Side-chain swaps in a nanobody against a Mollicutes transcriptional repressor

The surface that this nanobody covers on its target, a transcriptional repressor from a Mollicutes bacterium, spans a histidine-bearing loop, a strand of acidic and aliphatic residues, and a helix presenting a phenylalanine beside a glutamate. None of the binders was made or assayed, so structures and binding effects alike are predictions.

Target sequence: MKYSKQRELILNYVLNSHEHPTADMVYKAVQKDMPNISLGTVYRNLNQLCESNLIRRIILPNKIDRFDKIYQEHCHLYCNNCEEIIDINKDLMLPISDKIKKLTNYEIISHNIVFIGICFECQKEKGR

Starting nanobody: EVQLVESGGGQVETGGSLRLSCQASGSLEDLKKVAWFRQRPGKEREFVATIRTEGDRTTYGSSVKGRFTISRDNAKSTVYLQMNSLKPEDTAVYYCYAQKSRGFSWGQGTQVTVSS

Structure prediction before any mutation:
């Protein structure tokens, strides 16, 4: 992948974000440093970064992708009502790759798990 | 991982008041939300109140709305639950919960006992 100032800014934003940014959030953040950047350029660079395995795409039911740095030992919770995402840290993760390897004798390269539910705040709003 | 320490539990008569404290090991400004849950005898853990860091938005469970108030003191890294007009049904272990985008934590809980 050729060096690009635009791509470097986009990559660094995703890697340093405490959030799971959307393309629009990346665009607004990078626009502060590059006012003339287009949303289309941001999408293209995010796609290239995902294809190069430098970041990961999170595919969600609302069809608005989010972008994340690569963690081998975490998955995501997604609230189907307010669309909040949080990481499940490794002390709650079972060694699922090891279990699948034992069951199937496959070499496991990666996994992508998203739990879809309703967060406790949204449960309150729906009488739950 | 943020550490949470609850305090302020104890025994109080019906109609009384208590204030619970939840002290976080780091800045509250690094958290997205702090919440209180409780587990009444023989019941599952239930939501009590939430305060979000951005905007100080609060949300309350229906059984406590109007009686309990959640608030925070960023300088002390502490979130409070002011409990007024206490009822025997409020007897429970109260747990603090904190959440950031990259994880969450629970405290060990503090016992509240409301006698008639």
């Amino acid at each position: 992948m050729k060096y690009s100032k635009q791509r470097e800014l986009i990559l660094n934003y995703v890697l340093n974000s405490h959030e799971h940014p959307t393309a629009d959030m990346v665009y607004k953040a990078v626009q502060k440093d590059m006012p003339n950047i287009s949303l289309g350029t941001v999408y293209r660079n995010l796609n290239q970064l995902c294809e190069s395995n430098l970041i990961r795409r999170i595919i969600l039911p609302n069809k608005i992708d989010r972008f994340d740095k690569i963690y081998q030992e975490h998955c995501h919770l997604y609230c189907n009502n307010c669309e909040e995402i949080i990481d499940i840290n490794k002390d709650l993760m079972l060694p699922i790759s090891d279990k699948i390897k034992k069951l199937t004798n496959y070499e496991i390269i990666s996994h992508n798990i998203v739990f879809i539910g309703i967060c406790f705040e949204c449960q309150k709003e729906k009488g739950r | 991982e943020v550490q949470l320490v609850e305090s302020g539990g104890g025994q109080v008569e019906t109609g009384g008041s208590l204030r619970l404290s939840c002290q976080a090991s780091g800045s509250l400004e690094d958290l997205k939300k702090v919440a209180w849950f409780r587990q009444r005898p023989g019941k599952e853990r239930e939501f009590v109140a939430t305060i979000r860091t951005e905007g100080d938005r609060t949300t309350y469970g229906s059984s406590v709305k109007g009686r309990f108030t959640i608030s925070r003191d960023n300088a002390k890294s502490t979130v409070y639950l002011q409990m007024n007009s206490l009822k025997p049904e409020d007897t429970a272990v109260y747990y603090c919960y904190a959440q950031k985008s990259r994880g969450f934590s629970w405290g060990q809980g503090t016992q509240v006992t409301v006698s008639s």

Numbering is sequential along each chain and follows no antibody scheme. Initially, binder Lys33, Ala35, Phe37, Phe47 and Tyr97 surround target Phe120, while binder Lys33 and Arg52 form salt bridges with target Glu84 and Glu121. The binder's third complementarity-determining region (CDR3) runs along the target strand. Each mutant is built on, and compared with, the best design so far, called the baseline. All swaps are in the binder.

The first mutant combines Ser101→Phe and Arg102→Asn in CDR3. Ser101 shares a backbone hydrogen bond with target Asp87, while Arg102 pairs with target Asp68 and Asp87 and lies against Lys69. Once these swaps are introduced, the predicted interaction weakens. No reliable binding geometry emerges, but removing a positive charge from between aspartates is a plausible cost.

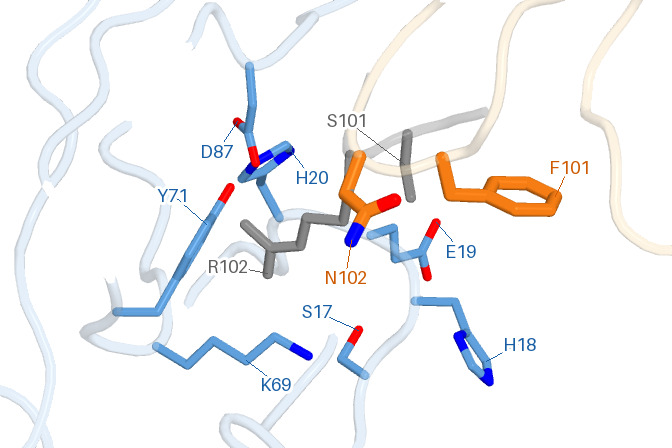
Arg102→Asn and Ser101→Phe near target Glu19, Lys69 and Asp87, with old side chains gray, new ones orange and target residues blue. Throughout, dashed lines are the polar contacts of just the one model drawn; the text follows the consensus of the predictions, so the two can differ.

Thr50→Ser in CDR2 comes with Gln99→Glu in CDR3. Thr50 rests against target Glu121, and Gln99 hydrogen-bonds to target Glu84 while touching Ile86. Relative to the baseline, this mutant is predicted to bind more tightly, and both swaps are carried forward. Ser50 adds a hydrogen bond to Glu121, whereas Glu99 keeps the Ile86 contact but brings a like charge close to Glu84. The serine seems the likelier benefit, although the pair cannot be separated here.

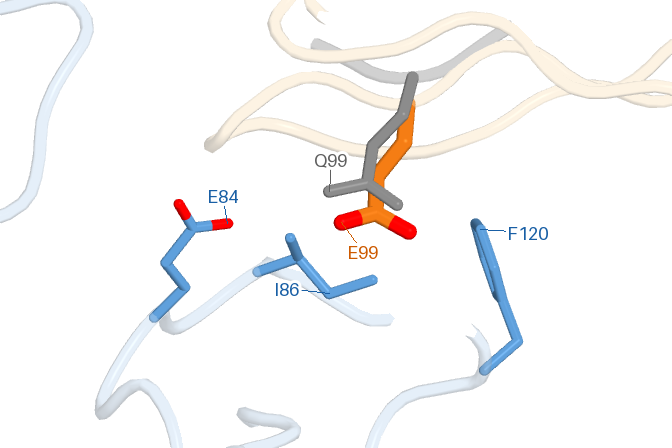
Gln99→Glu beside target Glu84, Ile86 and Phe120.

Ala35→Val in CDR1 and Tyr97→Leu in CDR3 alter two residues that cradle target Phe120. Owing to these swaps, the complex is predicted to weaken sharply. The binder cannot be placed with certainty. A branched valine may crowd the phenyl ring, and leucine may be a poor substitute for the broad aromatic face of tyrosine.

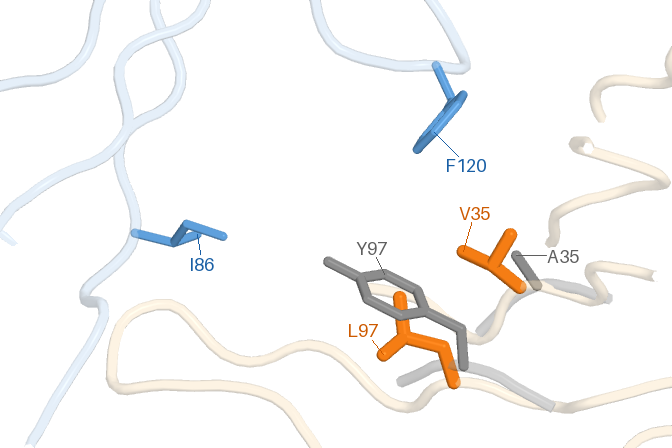
Tyr97→Leu and Ala35→Val with target Ile86 and Phe120.

The next mutant carries Ser50→Asp, at the serine bonded to target Glu121, and Phe104→Leu, at a CDR3 ring lying against target Leu92. With both applied, binding is expected to be greatly reduced. The new contacts are unresolved, but aspartate would replace a hydrogen-bond donor with a charge that repels Glu121.

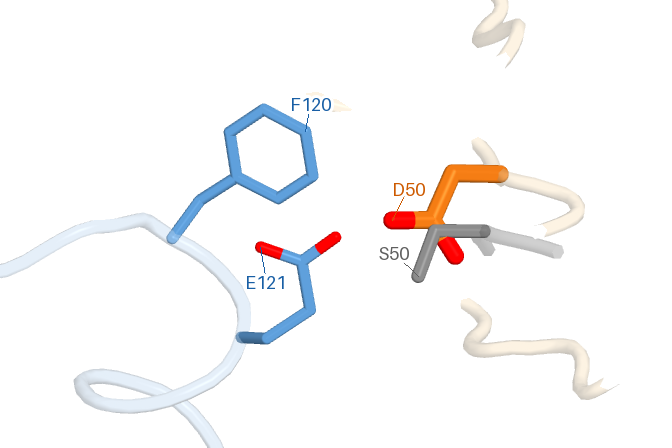
Ser50→Asp beside target Phe120 and Glu121.

Lys33→Arg and Ala35→Tyr both fall in CDR1. Each old residue touches target Phe120, and the lysine also pairs with target Glu84 and Glu121. Once the swaps are introduced, the modelled interaction weakens severely, leaving no dependable arrangement to inspect. Tyrosine may fill the space that alanine leaves for Phe120, which would agree with the earlier valine mutant.

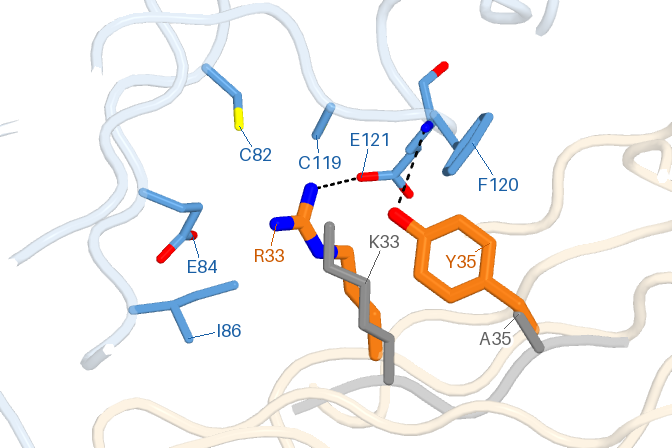
Lys33→Arg and Ala35→Tyr near target Glu84, Phe120 and Glu121.

Arg57→Ser changes a CDR2 residue that only grazes target Glu125, and Phe104→Tyr adds a hydroxyl to the ring beside target Leu92. The mutant is predicted to bind about as well as the baseline, which is retained. Ser57 has no lasting contact, and Tyr104 lies against target Ile88. Exchanging one aliphatic partner for another may cost the ring little.

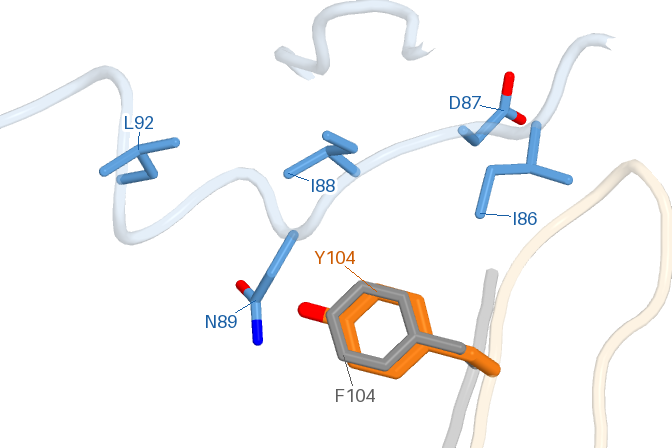
Phe104→Tyr among target Ile86, Ile88 and Leu92.

Lys100→Thr, Ser101→Gly and Arg102→Lys rewrite a stretch of CDR3. In the baseline, Lys100 brushes target Ile86, Ser101 and Arg102 both bond to target Glu19 and Asp87, and Arg102 also pairs with target Asp68. With these swaps applied, predicted binding is reduced. Thr100 makes no stable contact and Gly101 only faint ones. Lys102 keeps the Asp68 salt bridge but bonds to Asp87 only through the backbone, and binder Lys32 loses its bridge to Glu19. Glycine may loosen the loop, and lysine may span the aspartates less well than arginine.

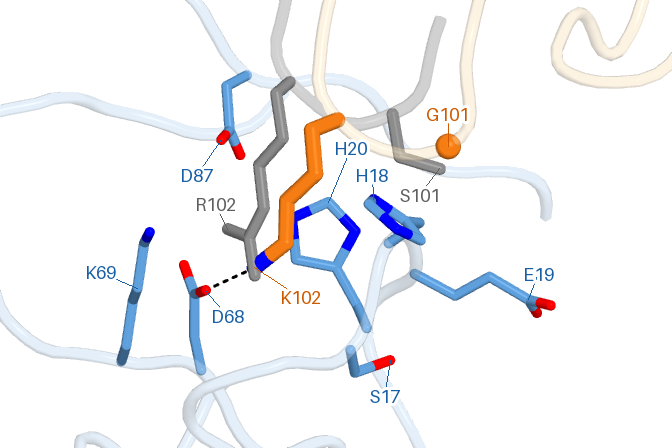
Arg102→Lys and Ser101→Gly near target Glu19, Asp68 and Asp87.

Lys100→Arg and Gly103→Ser replace residues in marginal contact with target Ile86 and Asp87, respectively. As a result, the modelled complex weakens. Neither new residue engages the target steadily, but other contacts shift: binder Lys32 moves from target Glu19 to Glu84, and binder Ser101 bonds to the backbone of target His18 instead of to Glu19. The cost may be indirect, perhaps a change in loop shape on losing glycine.

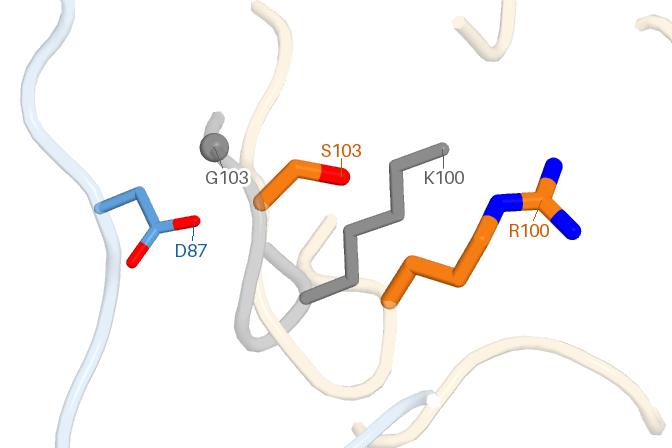
Gly103→Ser and Lys100→Arg with target Asp87.

Ser50→Asn, Tyr97→Lys and Glu99→Asn alter the partners of target Glu121, Phe120 and Ile86, respectively. Once all three are introduced, the computed interaction weakens greatly, and the binder's position becomes uncertain. A charged lysine beside the nonpolar Phe120 is a likely liability, though either asparagine could contribute.

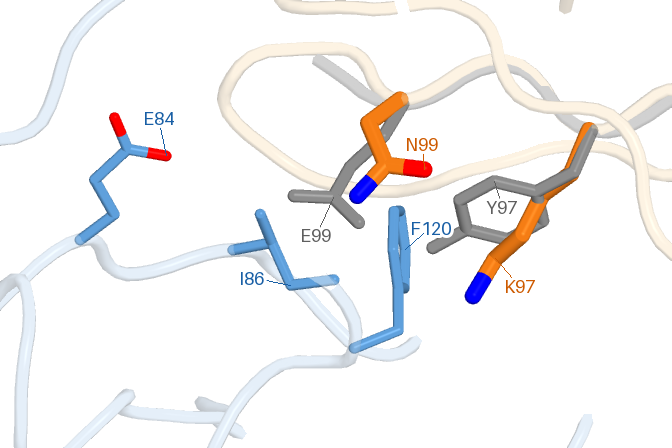
Glu99→Asn and Tyr97→Lys, overlaid on the baseline's pose, with target Glu84, Ile86 and Phe120.

Another mutant joins Ser50→Trp, Thr59→Asn and Ser101→Tyr. Ser50 bonds to target Glu121, Thr59 in CDR2 touches target Lys124, and Ser101 bonds to target Glu19 and Asp87. Relative to the baseline, it is predicted to bind far worse. Its contacts cannot be assigned, but large aromatic side chains may not fit where the serines sit.

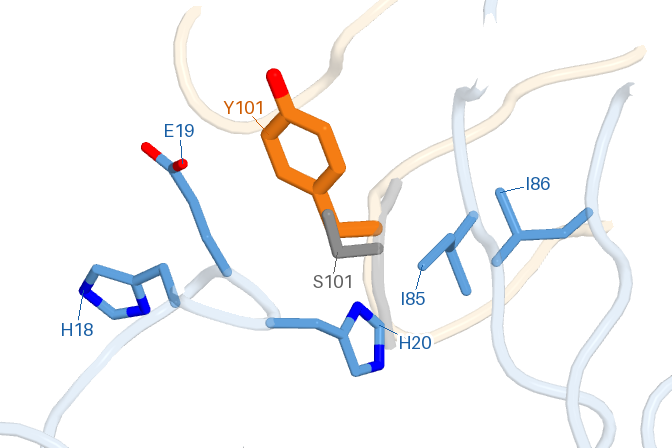
Ser101→Tyr near target His18, Glu19, His20 and Ile85.

Ser50→Asn is next paired with Tyr97→Met, again changing the partners of target Glu121 and Phe120. Owing to these swaps, the complex is expected to weaken. Asn50 still hydrogen-bonds to Glu121, and both new residues touch Phe120, so the contacts alone do not explain the decline. Flexible methionine may support the phenyl ring less well than tyrosine does.

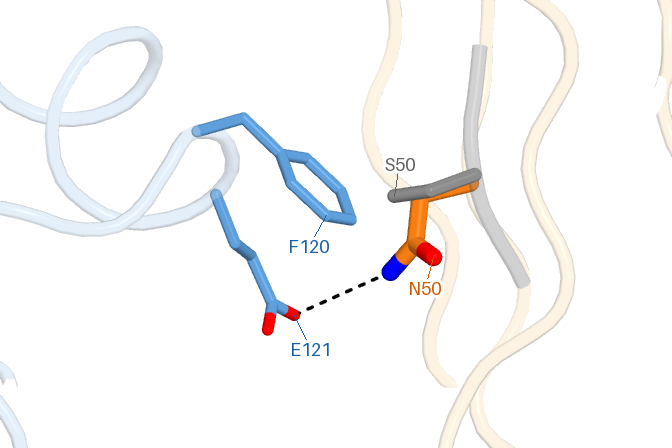
Ser50→Asn beside target Phe120 and Glu121.

Val34→Ile changes a CDR1 residue without a regular target partner, while Glu99→Gln restores the original residue beside target Glu84 and Ile86. With both applied, predicted binding is roughly maintained, and the baseline stands. Ile34 stays out of the interface, and Gln99 regains its hydrogen bond to Glu84. The charge at binder position 99 thus seems to matter little, which points tentatively to Ser50 as the source of the earlier gain.

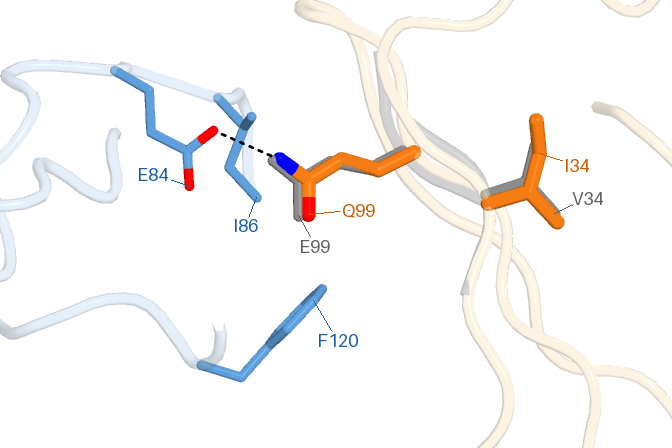
Glu99→Gln and Val34→Ile with target Glu84, Ile86 and Phe120.

Lys32→Ser, Arg52→Phe and Glu99→Ser each remove a charge. Lys32 pairs with target Glu19, Arg52 pairs with target Glu84 and Glu121, and Glu99 touches target Ile86. Once the swaps are introduced, the predicted interaction weakens drastically. No trustworthy geometry remains, plausibly because the binder has given up salt bridges to an acidic surface.

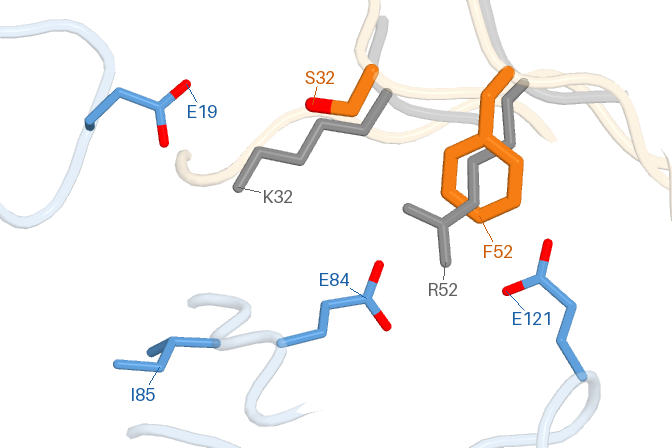
Arg52→Phe and Lys32→Ser near target Glu19, Glu84 and Glu121.

Asp30→Tyr and Lys32→Arg in CDR1 come with Thr53→Asn in CDR2. Of the old residues, only Lys32 has a steady partner, target Glu19. Relative to the baseline, this mutant is predicted to bind better, and all three swaps are kept. Tyr30 lies against target His18. Arg32 retains the Glu19 bridge, touches target Glu84 and hydrogen-bonds to the backbone of target Ile85, while Asn53 remains unengaged. The wider reach of CDR1 probably explains the gain, though no single swap can be credited.

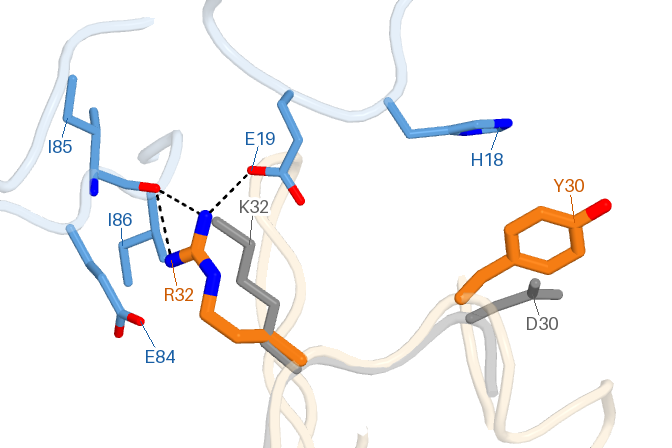
Lys32→Arg and Asp30→Tyr near target His18, Glu19, Glu84 and Ile85.

Tyr97→Arg and Ser101→Glu put charges into CDR3. Tyr97 flanks target Phe120, and Ser101 now touches target Glu19 and bonds to the backbones of target His18 and Asp87. Owing to these swaps, the modelled complex weakens greatly and has no well-defined arrangement. Arginine may suit the nonpolar site poorly, and glutamate may be repelled by Glu19 and Asp87.

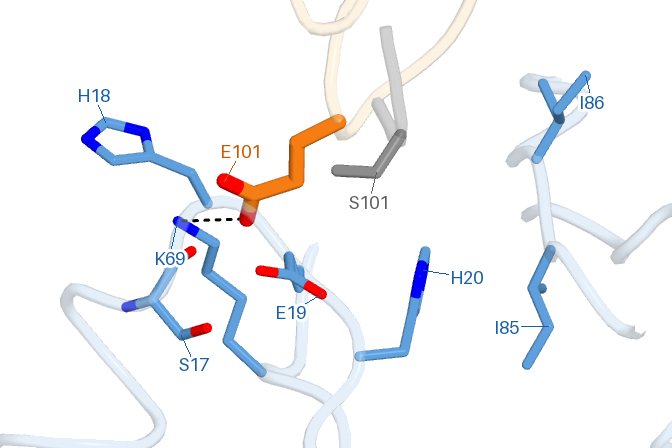
Ser101→Glu among target His18, Glu19, His20 and Lys69.

Arg52→Lys alters the CDR2 partner of target Glu84 and Glu121, and Ser101→Asn enlarges the serine between target His18 and Asp87. With both applied, computed binding is much reduced. Yet Lys52 keeps the salt bridges, and Asn101 keeps the hydrogen bonds while pressing against target His18, Glu19 and His20. Elsewhere, binder Arg32 loses its bridge to Glu19, and binder Phe104 shifts from target Ile88 to Ile86. Crowding of the target loop is possible, but these changes hardly explain so large a loss.

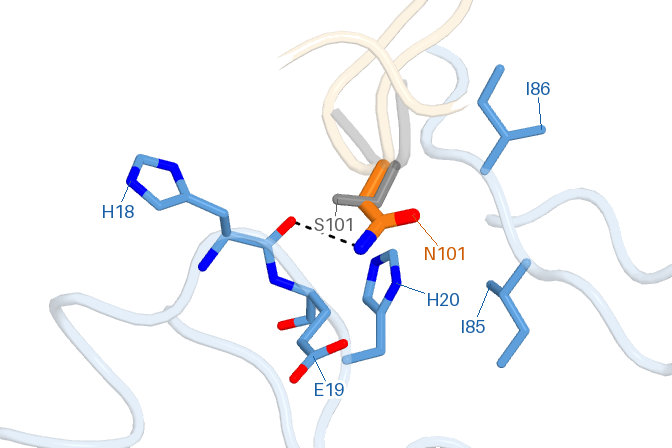
Ser101→Asn beside target His18, Glu19 and His20.

Lys33→Arg returns, this time with Lys100→Ser. Lys33 touches target Phe120 and pairs with target Glu84 and Glu121, whereas Lys100 merely skims target Ile86. Once these swaps are introduced, the predicted interaction strengthens, and the mutant becomes the baseline. Arg33 gives up the Glu84 bridge, keeps the one to Glu121 and lies along target Cys119, Phe120 and Glu121. Ser100 remains peripheral. Broader packing by arginine may help, although the serine could also contribute. In hindsight, Ala35→Tyr is the likelier cause of the loss in the earlier Arg33 mutant.

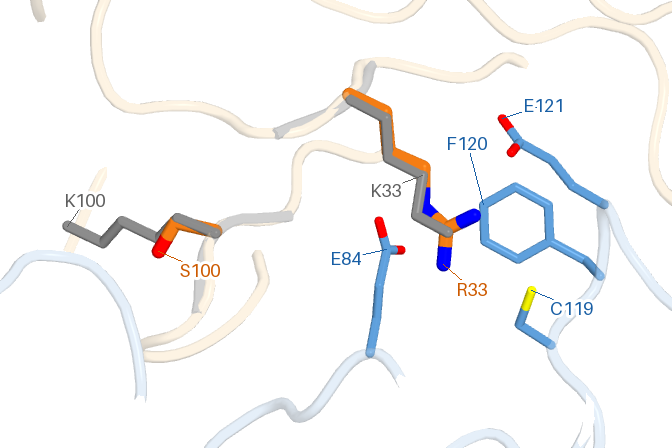
Lys33→Arg and Lys100→Ser with target Glu84, Cys119, Phe120 and Glu121.

This last baseline is the best design overall, carrying Asp30→Tyr, Lys32→Arg, Lys33→Arg, Thr50→Ser, Thr53→Asn, Gln99→Glu and Lys100→Ser. It is predicted to bind far better than the starting nanobody, and its interface is modelled with moderate confidence.

Final nanobody: EVQLVESGGGQVETGGSLRLSCQASGSLEYLRRVAWFRQRPGKEREFVASIRNEGDRTTYGSSVKGRFTISRDNAKSTVYLQMNSLKPEDTAVYYCYAESSRGFSWGQGTQVTVSS

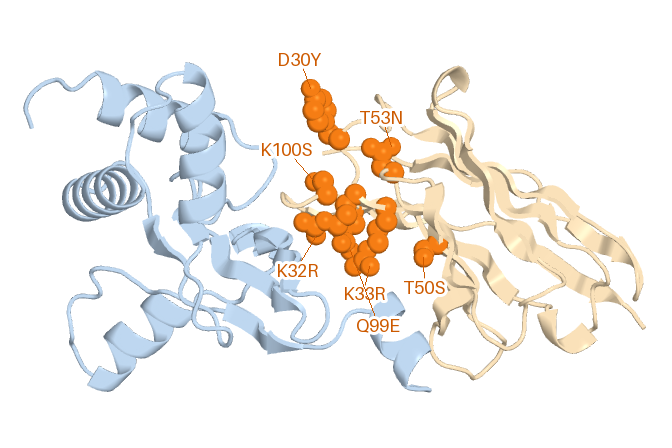
The whole final complex, with the target pale blue, the binder pale orange and side chains that differ from the start as orange spheres.

Because every mutant combines swaps, the preferences at single positions are inferences. Around target Phe120, the predictions favor an aromatic enclosure of binder Phe37, Phe47 and Tyr97, with a small Ala35 leaving room for the ring. The two framework phenylalanines are never varied, but every mutant that enlarges Ala35 or replaces Tyr97 fares worse. Opposite the target's acidic residues, the predictions favor binder arginines: Arg32 at Glu19 and Glu84, Arg33 at Glu121, Arg52 at Glu84 and Glu121, and Arg102 at Asp68 and Asp87.

The predictions also favor small serines at binder position 50, bonding to target Glu121, and at position 101, where the backbone pairs with target Asp87. At the edges, binder Tyr30 may add useful packing against target His18, and either phenylalanine or tyrosine appears to serve at binder position 104. The changes to avoid are added bulk or negative charge at the two serines, crowding or charge at binder positions 35 and 97, and the loss of positive side chains facing the target's carboxylates.